The surface to be covered is a mostly helical patch with a greasy phenylalanine near its middle and charged residues, both acidic and basic, around it. It belongs to the thioredoxin-like [2Fe-2S] ferredoxin from Thermosipho, and the binder is a small helical protein. Nothing here is measured: the complexes are computer predictions, and each outcome is judged from how well the modelled interface rates.

Target sequence: MNNLKKINVEICVGTACHLMGSNALVNMVETLSDEVKKHLNFKYSLCFGDCNKGHTPPIVRVNDTTYTSVTPEKLREIIFSCLEEIK

Starting binder sequence: MSKKAFAEFLLDEFDFLMKMLKKRGKRAFKLARLFMKSDVKEDKRLNKRVDRFFDEKIKPILEKSDKLSEKDVKKFRKDFKKIIKEFLKEN

A model of the two together, with the target as the first chain:
Amino acid sequence: MNNLKKINVEICVGTACHLMGSNALVNMVETLSDEVKKHLNFKYSLCFGDCNKGHTPPIVRVNDTTYTSVTPEKLREIIFSCLEEIK
Amino acid sequence: MSKKAFAEFLLDEFDFLMKMLKKRGKRAFKLARLFMKSDVKEDKRLNKRVDRFFDEKIKPILEKSDKLSEKDVKKFRKDFKKIIKEFLKEN
Repeated sequence: MNNLKKINVEICVGTACHLMGSNALVNMVETLSDEVKKHLNFKYSLCFGDCNKGHTPPIVRVNDTTYTSVTPEKLREIIFSCLEEIK
Repeated sequence: MSKKAFAEFLLDEFDFLMKMLKKRGKRAFKLARLFMKSDVKEDKRLNKRVDRFFDEKIKPILEKSDKLSEKDVKKFRKDFKKIIKEFLKEN
């Protein structure tokens, strides 16, 4: 049985998200401790379709939920909340 | 990272964690404590002081009120800065 649950974090690094500051999100995730990071499956993805739906970059998908206008602080809150659910 | 830069990082992390304890209440305590302990795990003395601060100052308030008030956060921030100042003076 798999006993360690992980949170899938996909940060969009497509052109629109990059111009709107997705680098700051990547940098914030890198400051998280190893103890926190062990619960994260971190992935970069190209933003597809979400910008065409009028969503404001940067776009982040955490598990099956898509978040828009994501700042480093907002992403920290999202990660904190998801970790709280699996612990 | 310089000791001073690390202290500034810890205060920023503390501010974030107090925000979470205001918003989400007692249920967030265990994880907030884990975040801070993980940041300071390499300094045994600082880790012990942080543990004590969370367990003796923060946890009792959450047990009574569930969520921190703005006054609680301001008081705890002042107390945490004292821990940071002591850390900065140590070798």

The binder's helix 1 lays Phe16, Leu17 and Met20 against the target's Phe80. Around them, Asp12 and Glu13 pair with the target's Arg76, while Lys19, Lys23 and Arg24 face its Glu73, Glu77 and Glu84. Helix 2 adds Arg27 beside Glu84, then Ala28, Leu31, Ala32, Leu34 and Phe35, which reach Phe80, Leu83, Lys87, Glu35 and Val36. Each candidate below is built from the working design, meaning the best so far, and replaces it only if predicted to bind better.

Problem: Assuming the F16Q/L17N/M20F candidate were built, would it beat the working design at binding the target?

Solution: Probably not; it is predicted to fall far short. In helix 1, Phe16 packs on Arg76, Glu77 and Phe80, Leu17 on Phe80, and Met20 on Glu77 and Phe80. The variant's modelled pose is too uncertain to read new contacts. Two polar side chains replacing greasy ones near Phe80 may be the trouble.

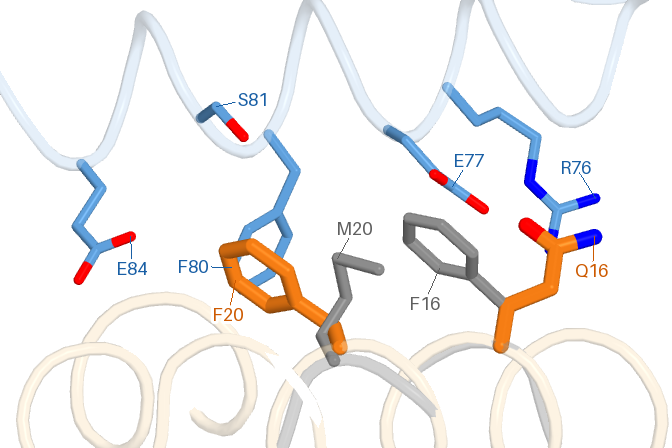
F16Q and M20F laid onto the earlier pose, old side chains gray and new ones orange, with target residues including Arg76, Glu77 and Phe80 in blue. Dashes in these pictures mark polar contacts in a single prediction; a bond that most other predictions lack is treated as absent in the text.

Problem: Does D12S/L31Y/L34F confer improved recognition of the target?

Solution: No, recognition is predicted to worsen greatly. Asp12 forms a salt bridge with Arg76; in helix 2, Leu31 packs on Phe80, Leu83, Glu84 and Lys87, and Leu34 on Glu35 and Lys87. No trustworthy contacts can be read for the replacements. Ser12 has no charge to offer Arg76, which plausibly contributes, but the three substitutions cannot be separated.

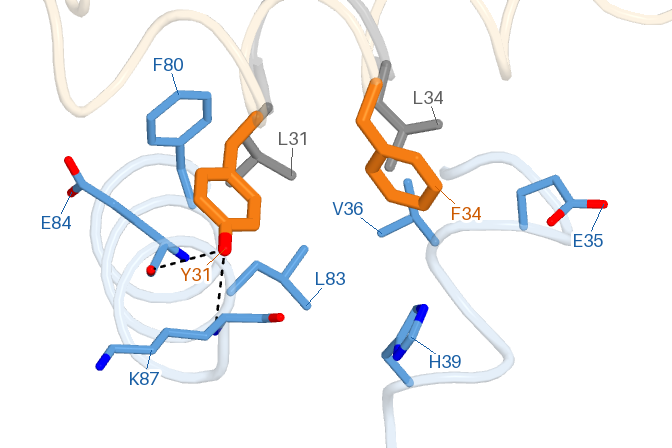
L31Y and L34F, with target residues including Glu35, Phe80, Leu83 and Lys87.

Problem: Answer with up, down, or flat: how does the A7G/K44E candidate affect binding?

Solution: Down, by prediction. Ala7 in helix 1 and Lys44 in helix 3 have no steady contact with the target in the working design, and the variant's pose is not reliable enough to show new ones. The contacts therefore don't explain the loss. Glycine does tend to loosen helices, so a less stable helix 1 is one possibility.

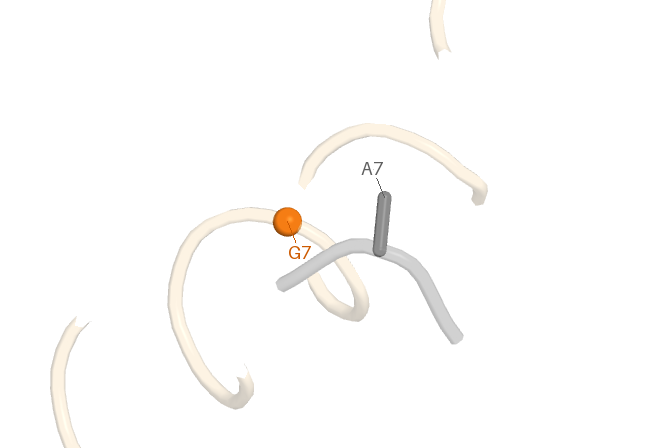
A7G, with no target residue close enough to be drawn.

Problem: Label the D12E/F16Y/L17S candidate as gain, loss, or neutral with respect to binding.

Solution: Loss, and a large one in the predictions. Asp12 pairs with Arg76, Phe16 packs on Arg76, Glu77 and Phe80, and Leu17 packs on Phe80. What the new side chains touch is unclear. Glu12 keeps the negative charge, so the small, polar Ser17 is a likelier weak point, though nothing here isolates it.

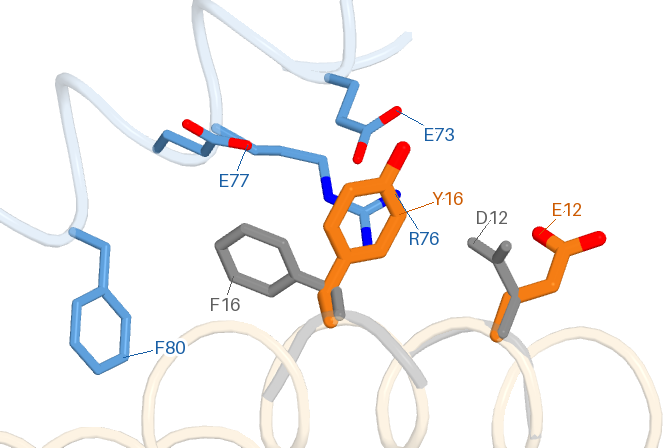
D12E and F16Y laid onto the earlier pose, with Glu73, Arg76, Glu77 and Phe80 of the target.

Problem: Any binding benefit from M20F/R27E?

Solution: None; it's a liability, and predicted to be a severe one. Met20 packs on Glu77 and Phe80, while Arg27, at the start of helix 2, packs on Glu84 and forms a salt bridge with it. The new contacts can't be modelled with confidence. Glu27 would set negative charge against negative charge at Glu84, a probable cause, with M20F's share unknown.

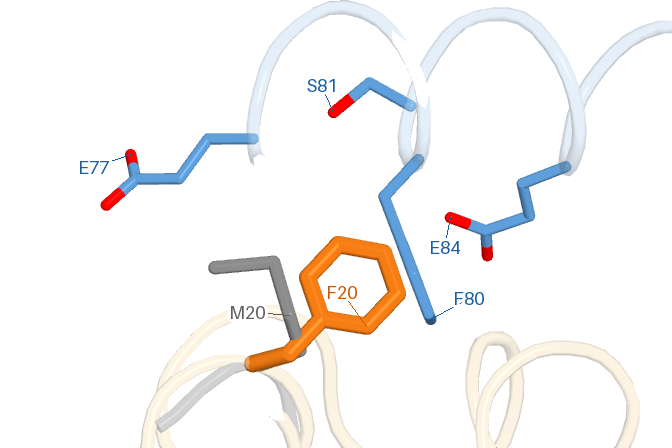
M20F laid onto the earlier pose, with target residues Glu77, Phe80, Ser81 and Glu84.

Problem: Characterise the binding outcome of L34W/F35M/V73A.

Solution: Improved binding is predicted, and all three substitutions carry forward. In helix 2, Leu34 packs on Glu35 and Lys87; Trp34 keeps both and adds Val36 and His39. Met35 still packs on Val36 and Phe80 but gives up Leu83. Residue 73, in helix 4, has no steady target contact before or after. Arg24 now also packs on Phe80, and Ser38 and Lys41 on Glu35. Tryptophan's larger surface may help, but the gain belongs to the set.

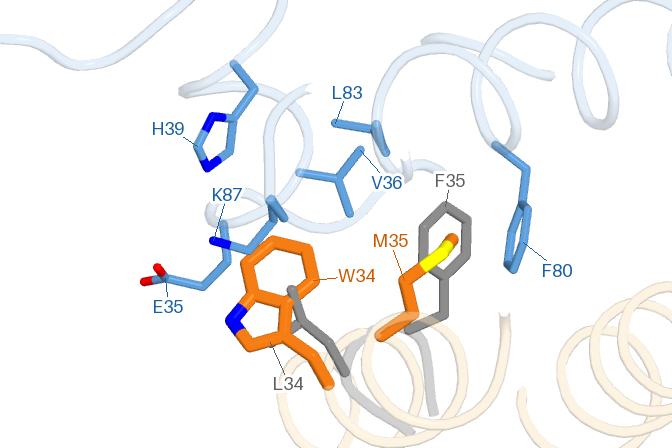
L34W and F35M, with target residues including Glu35, Val36, His39 and Phe80.

Problem: Assuming the K19N/A28F candidate were built, would it beat the working design at binding the target?

Solution: Probably not; the prediction puts it far behind. Lys19 in helix 1 forms salt bridges with Glu73 and Glu77, and Ala28 in helix 2 packs on Phe80. The variant's contacts are unresolved. Asn19 lacks the positive charge those acids can pair with, a plausible cause, while the much bulkier Phe28 may also matter.

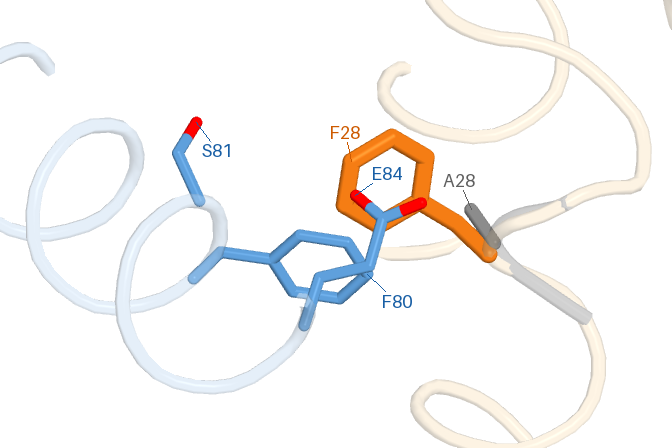
A28F laid onto the earlier pose, with target residues Phe80, Ser81 and Glu84.

Problem: Does L31Y/D39P confer improved recognition of the target?

Solution: No, recognition is predicted to worsen sharply. Leu31 packs on Phe80, Leu83 and Glu84, whereas Asp39, late in helix 2, only grazes Ser33. The model gives no dependable view of either replacement. Proline fits poorly within helices, so Pro39 may disturb this one, but L31Y could equally be to blame.

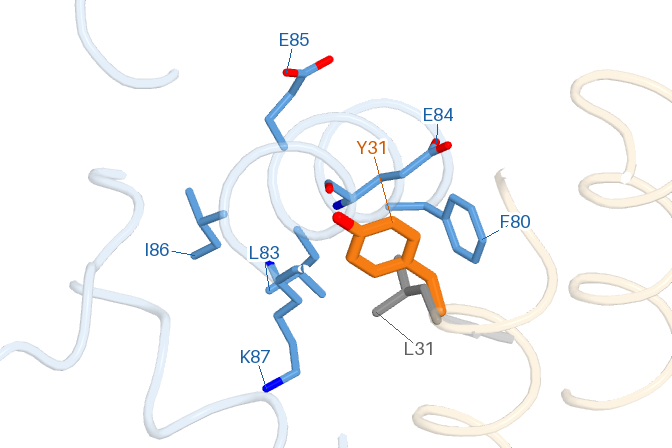
L31Y laid onto the earlier pose, with target residues including Phe80, Leu83, Glu84 and Lys87.

Problem: Answer with up, down, or flat: how does the F16Y/M20I/L31R candidate affect binding?

Solution: Down, and steeply, in the predictions. Phe16 packs on Arg76, Glu77 and Phe80, Met20 on Glu77 and Phe80, and Leu31 on Phe80, Leu83 and Glu84. The new contacts remain undefined. Arg31 puts a charged side chain where a greasy one meets Phe80 and Leu83, which probably costs something; the other two substitutions may add to it.

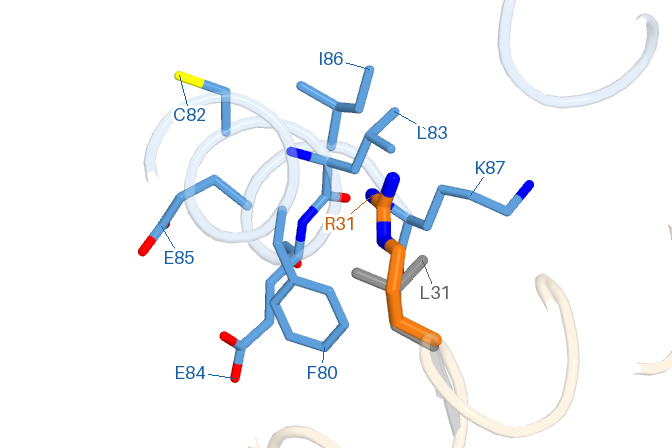
L31R laid onto the earlier pose, with target residues including Phe80, Leu83, Glu84 and Lys87.

Problem: Label the S38N candidate as gain, loss, or neutral with respect to binding.

Solution: Loss, predicted to be large, and this time a single substitution is responsible. Ser38, late in helix 2, packs on the target's Glu35. How Asn38 would sit is not settled by the model. Both side chains are polar and uncharged, and the one known contact doesn't explain so big a drop.

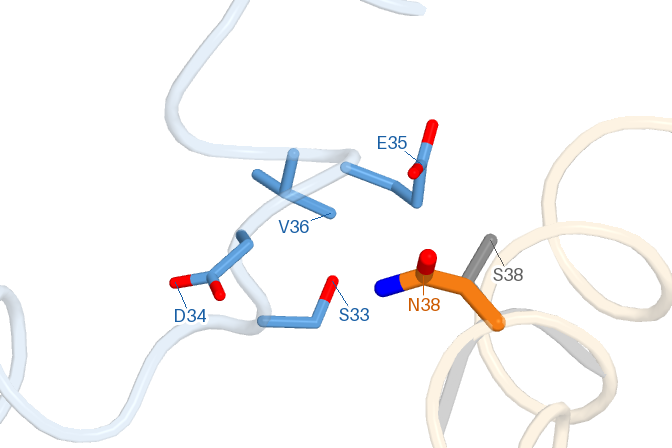
S38N laid onto the earlier pose, with target residues Ser33, Asp34, Glu35 and Val36.

Problem: Any binding benefit from M20Q?

Solution: Yes, a predicted benefit, so Gln20 joins the working design. Met20 packs on Glu77 and Phe80; Gln20 keeps only Phe80, and nearby Lys19 loses its salt bridge with Glu77 while holding on to Glu73. Fewer contacts can't account for a gain. Perhaps a polar side chain simply suits this charged neighborhood better, but that is a guess.

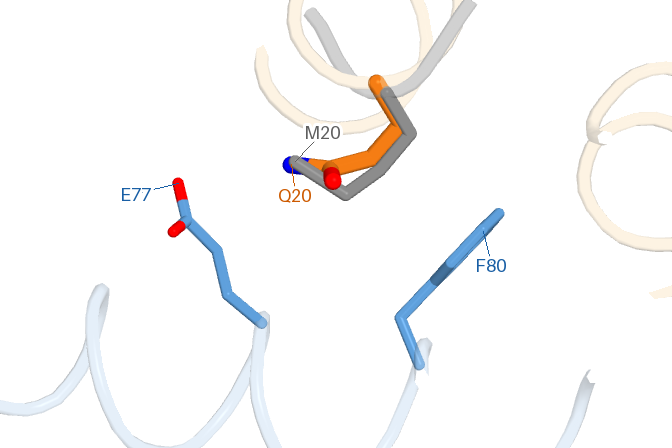
M20Q, with Glu77 and Phe80 of the target.

Problem: Characterise the binding outcome of L17A.

Solution: Impaired binding is predicted. Leu17 packs on Phe80, and Ala17 makes no steady contact with the target; its smaller side chain is the likely reason. Phe16 gains Glu73, Lys19 regains its salt bridge with Glu77, and Ala32 packs on Phe80. Against that, Asp12 loses its salt bridge with Arg76 and Arg24 its hydrogen bond to Ser81.

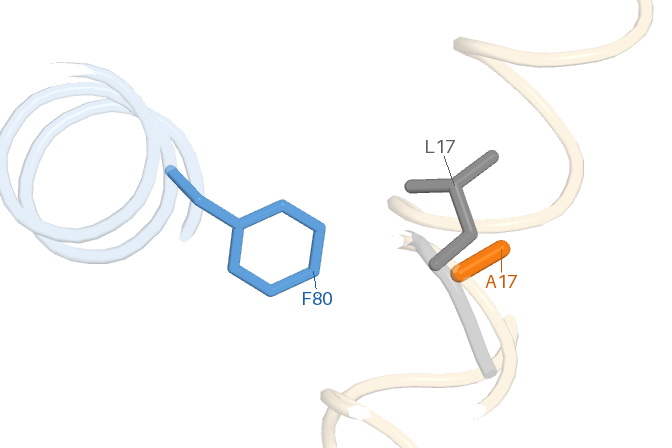
L17A, with Phe80 of the target.

Problem: Assuming the K19R/D39H candidate were built, would it beat the working design at binding the target?

Solution: Most likely, yes, according to the prediction, and both substitutions are kept. Arg19 retains Lys19's salt bridge with Glu73, though it sits near the like-charged Arg76. Asp39 hardly meets Ser33, whereas His39 packs on Leu32 and Ser33, perhaps because its ring is larger. Phe16 also reaches Glu73, Arg24 packs on Ser81, and Ser38 hydrogen-bonds to Ser33. The two contributions remain unseparated.

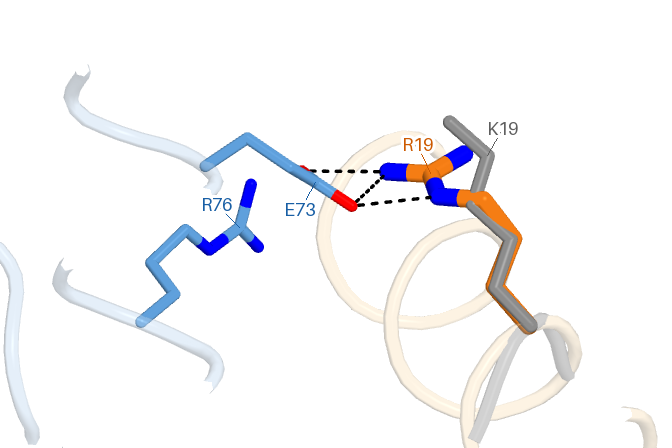
K19R, with Glu73 and Arg76 of the target.

Problem: Does A28K/L31I confer improved recognition of the target?

Solution: No, recognition is predicted to worsen greatly, even though the local contacts look richer. Ala28 packs on Phe80; Lys28 does too, and adds packing and a salt bridge with Glu84. Ile31 keeps Leu31's contacts with Phe80, Leu83 and Glu84 and gains Lys87. But Arg24 loses its packing on Phe80 and its hydrogen bonds to Ser81 and to the backbone of Glu77. Another positive charge nearby may disturb Arg24.

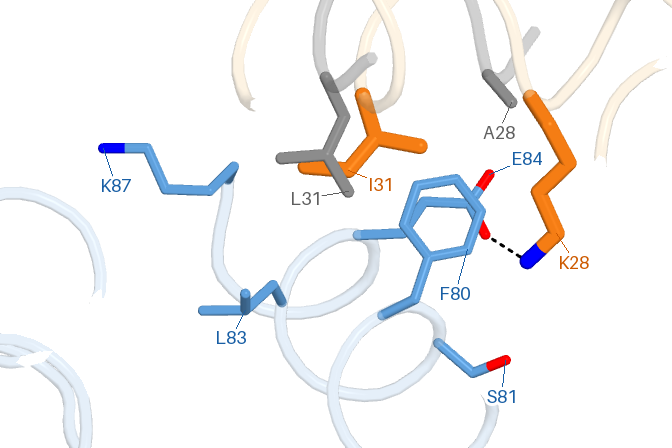
A28K and L31I, with target residues including Phe80, Ser81, Leu83 and Glu84.

Problem: Answer with up, down, or flat: how does the E13K candidate affect binding?

Solution: Down, with a large predicted loss from one substitution. Glu13 in helix 1 forms a salt bridge with Arg76. The variant's own contacts can't be trusted, but the chemistry is simple: Lys13 reverses the charge, so attraction to Arg76 likely becomes repulsion.

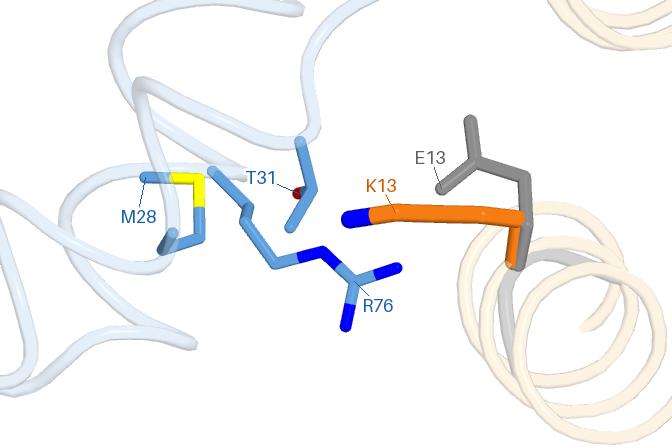
E13K laid onto the earlier pose, with target residues Met28, Thr31 and Arg76.

Problem: Label the F16L/L17F/Q20I candidate as gain, loss, or neutral with respect to binding.

Solution: Loss, by prediction. Phe16 packs on Glu73, Arg76, Glu77 and Phe80; Leu16 keeps only Arg76 and Glu77, plausibly because it lacks the aromatic ring. Phe17 and Ile20 still pack on Phe80. Asp12 swaps its salt bridge with Arg76 for a hydrogen bond from its backbone, and Lys23 loses its salt bridge with Glu77. Met1 gains Thr31 and Ala32 gains Phe80, without rescuing the set.

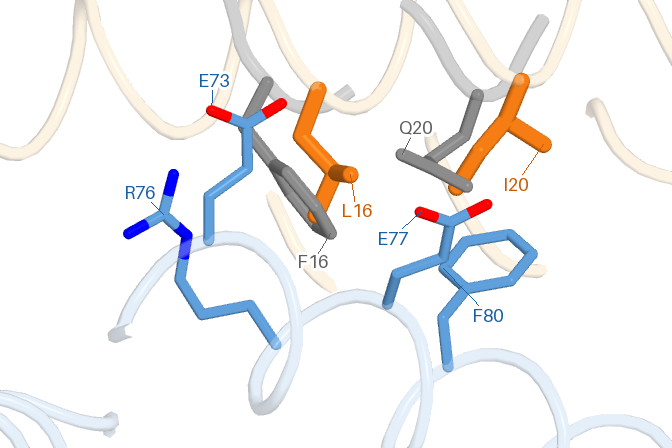
F16L and Q20I, with Glu73, Arg76, Glu77 and Phe80 of the target.

Problem: Any binding benefit from L17H/R27P/L31A?

Solution: None; it's a liability, with a large predicted loss. Leu17 packs on Phe80, Arg27 forms a salt bridge with Glu84, and Leu31 packs on Phe80, Leu83 and Glu84. The replacements have no clear modelled contacts. Losing two leucines probably strips greasy surface from around Phe80, while R27P also removes a useful charge.

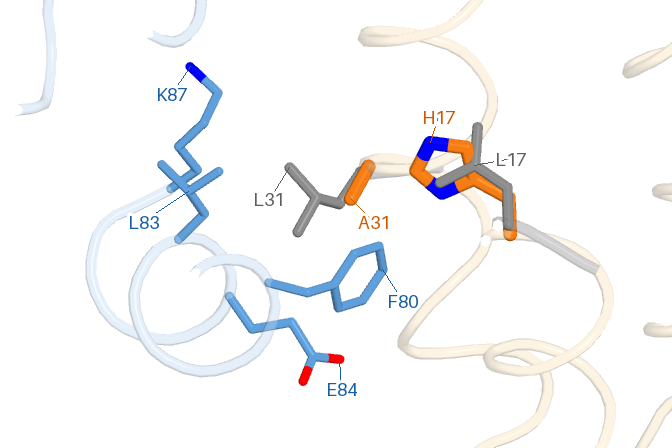
L17H and L31A laid onto the earlier pose, with target residues Phe80, Leu83, Glu84 and Lys87.

Problem: Characterise the binding outcome of F9Y/S38Q/H39Y.

Solution: Impaired binding is predicted, despite some new hydrogen bonds. Tyr9 keeps Phe9's packing on Thr31 and hydrogen-bonds to its backbone, as does Tyr39. But Gln38 keeps only the packing on Glu35, losing Ser38's hydrogen bond to Ser33, and Tyr39 packs on Ser33 without His39's contact with Leu32. The lost contacts may outweigh the new ones; the contacts alone can't settle it.

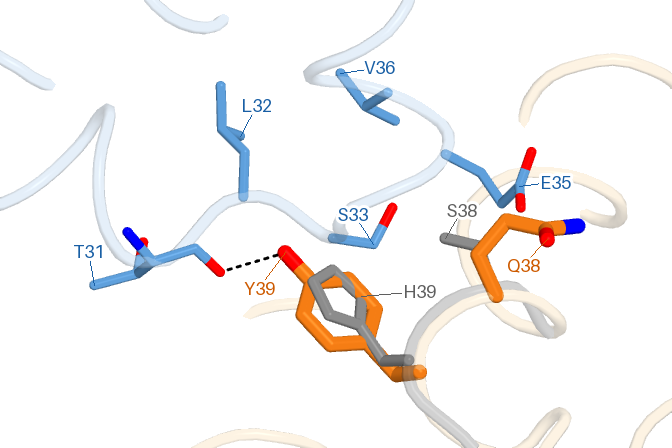
S38Q and H39Y, with target residues including Thr31, Leu32, Ser33 and Glu35.

Problem: Assuming the F16D candidate were built, would it beat the working design at binding the target?

Solution: Probably not; it is predicted to fall far short. Phe16 packs on Glu73, Arg76, Glu77 and Phe80, while Asp16 scarcely meets Arg76. Asp12 also loses its salt bridge with Arg76, and Lys41's new packing on Glu35 does not compensate. A small acidic side chain can't replace the ring's greasy surface, and it sits among acids.

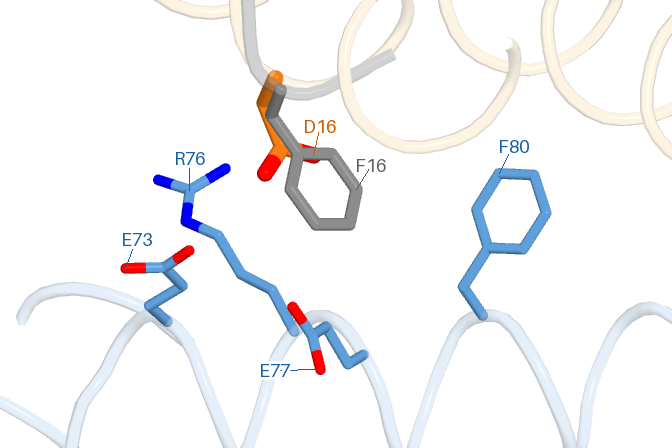
F16D, with Glu73, Arg76, Glu77 and Phe80 of the target.

The working design now stands as the overall best, predicted to be far better than the start. It carries K19R, M20Q, L34W, F35M, D39H and V73A.

Final binder sequence: MSKKAFAEFLLDEFDFLMRQLKKRGKRAFKLARWMMKSHVKEDKRLNKRVDRFFDEKIKPILEKSDKLSEKDAKKFRKDFKKIIKEFLKEN

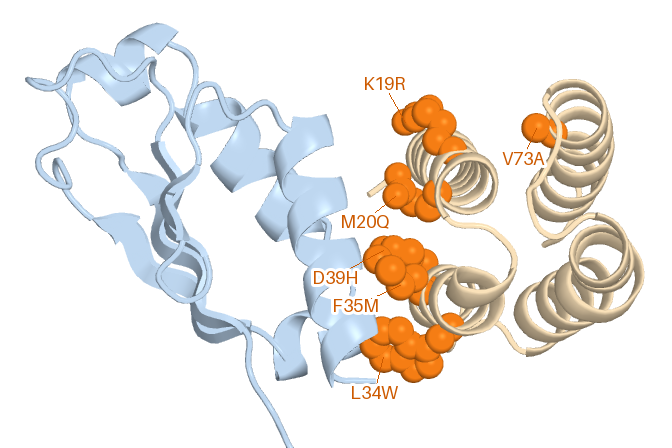
The whole final complex, target pale blue and binder pale orange, with side chains that differ from the start as orange spheres.

What this target wants, as far as the predictions go, is a greasy center with matched charges around it. Phe80 is the anchor. The predictions favor a large aromatic at binder position 16 and leucine at 17, since F16D and L17A each lose on their own. Leucine at 31 and a small residue at 28 also look preferable, though their alternatives were tried only in company. At position 20, glutamine is favored over methionine.

Around that center, an acid at 13 suits Arg76, as E13K shows alone; an acid at 12 probably does too. Basic residues at 19, 23, 24 and 27 suit Glu73, Glu77 and Glu84. Toward the other edge, Trp34, Met35 and His39 are favored, but each arrived alongside other substitutions. Ser38 is best left alone, given S38N.

The things to avoid are polar or shortened side chains facing Phe80, charges that match their target neighbor, and, more tentatively, proline in helix 2. New contacts are no guarantee either: A28K/L31I gains several and is still predicted to lose badly.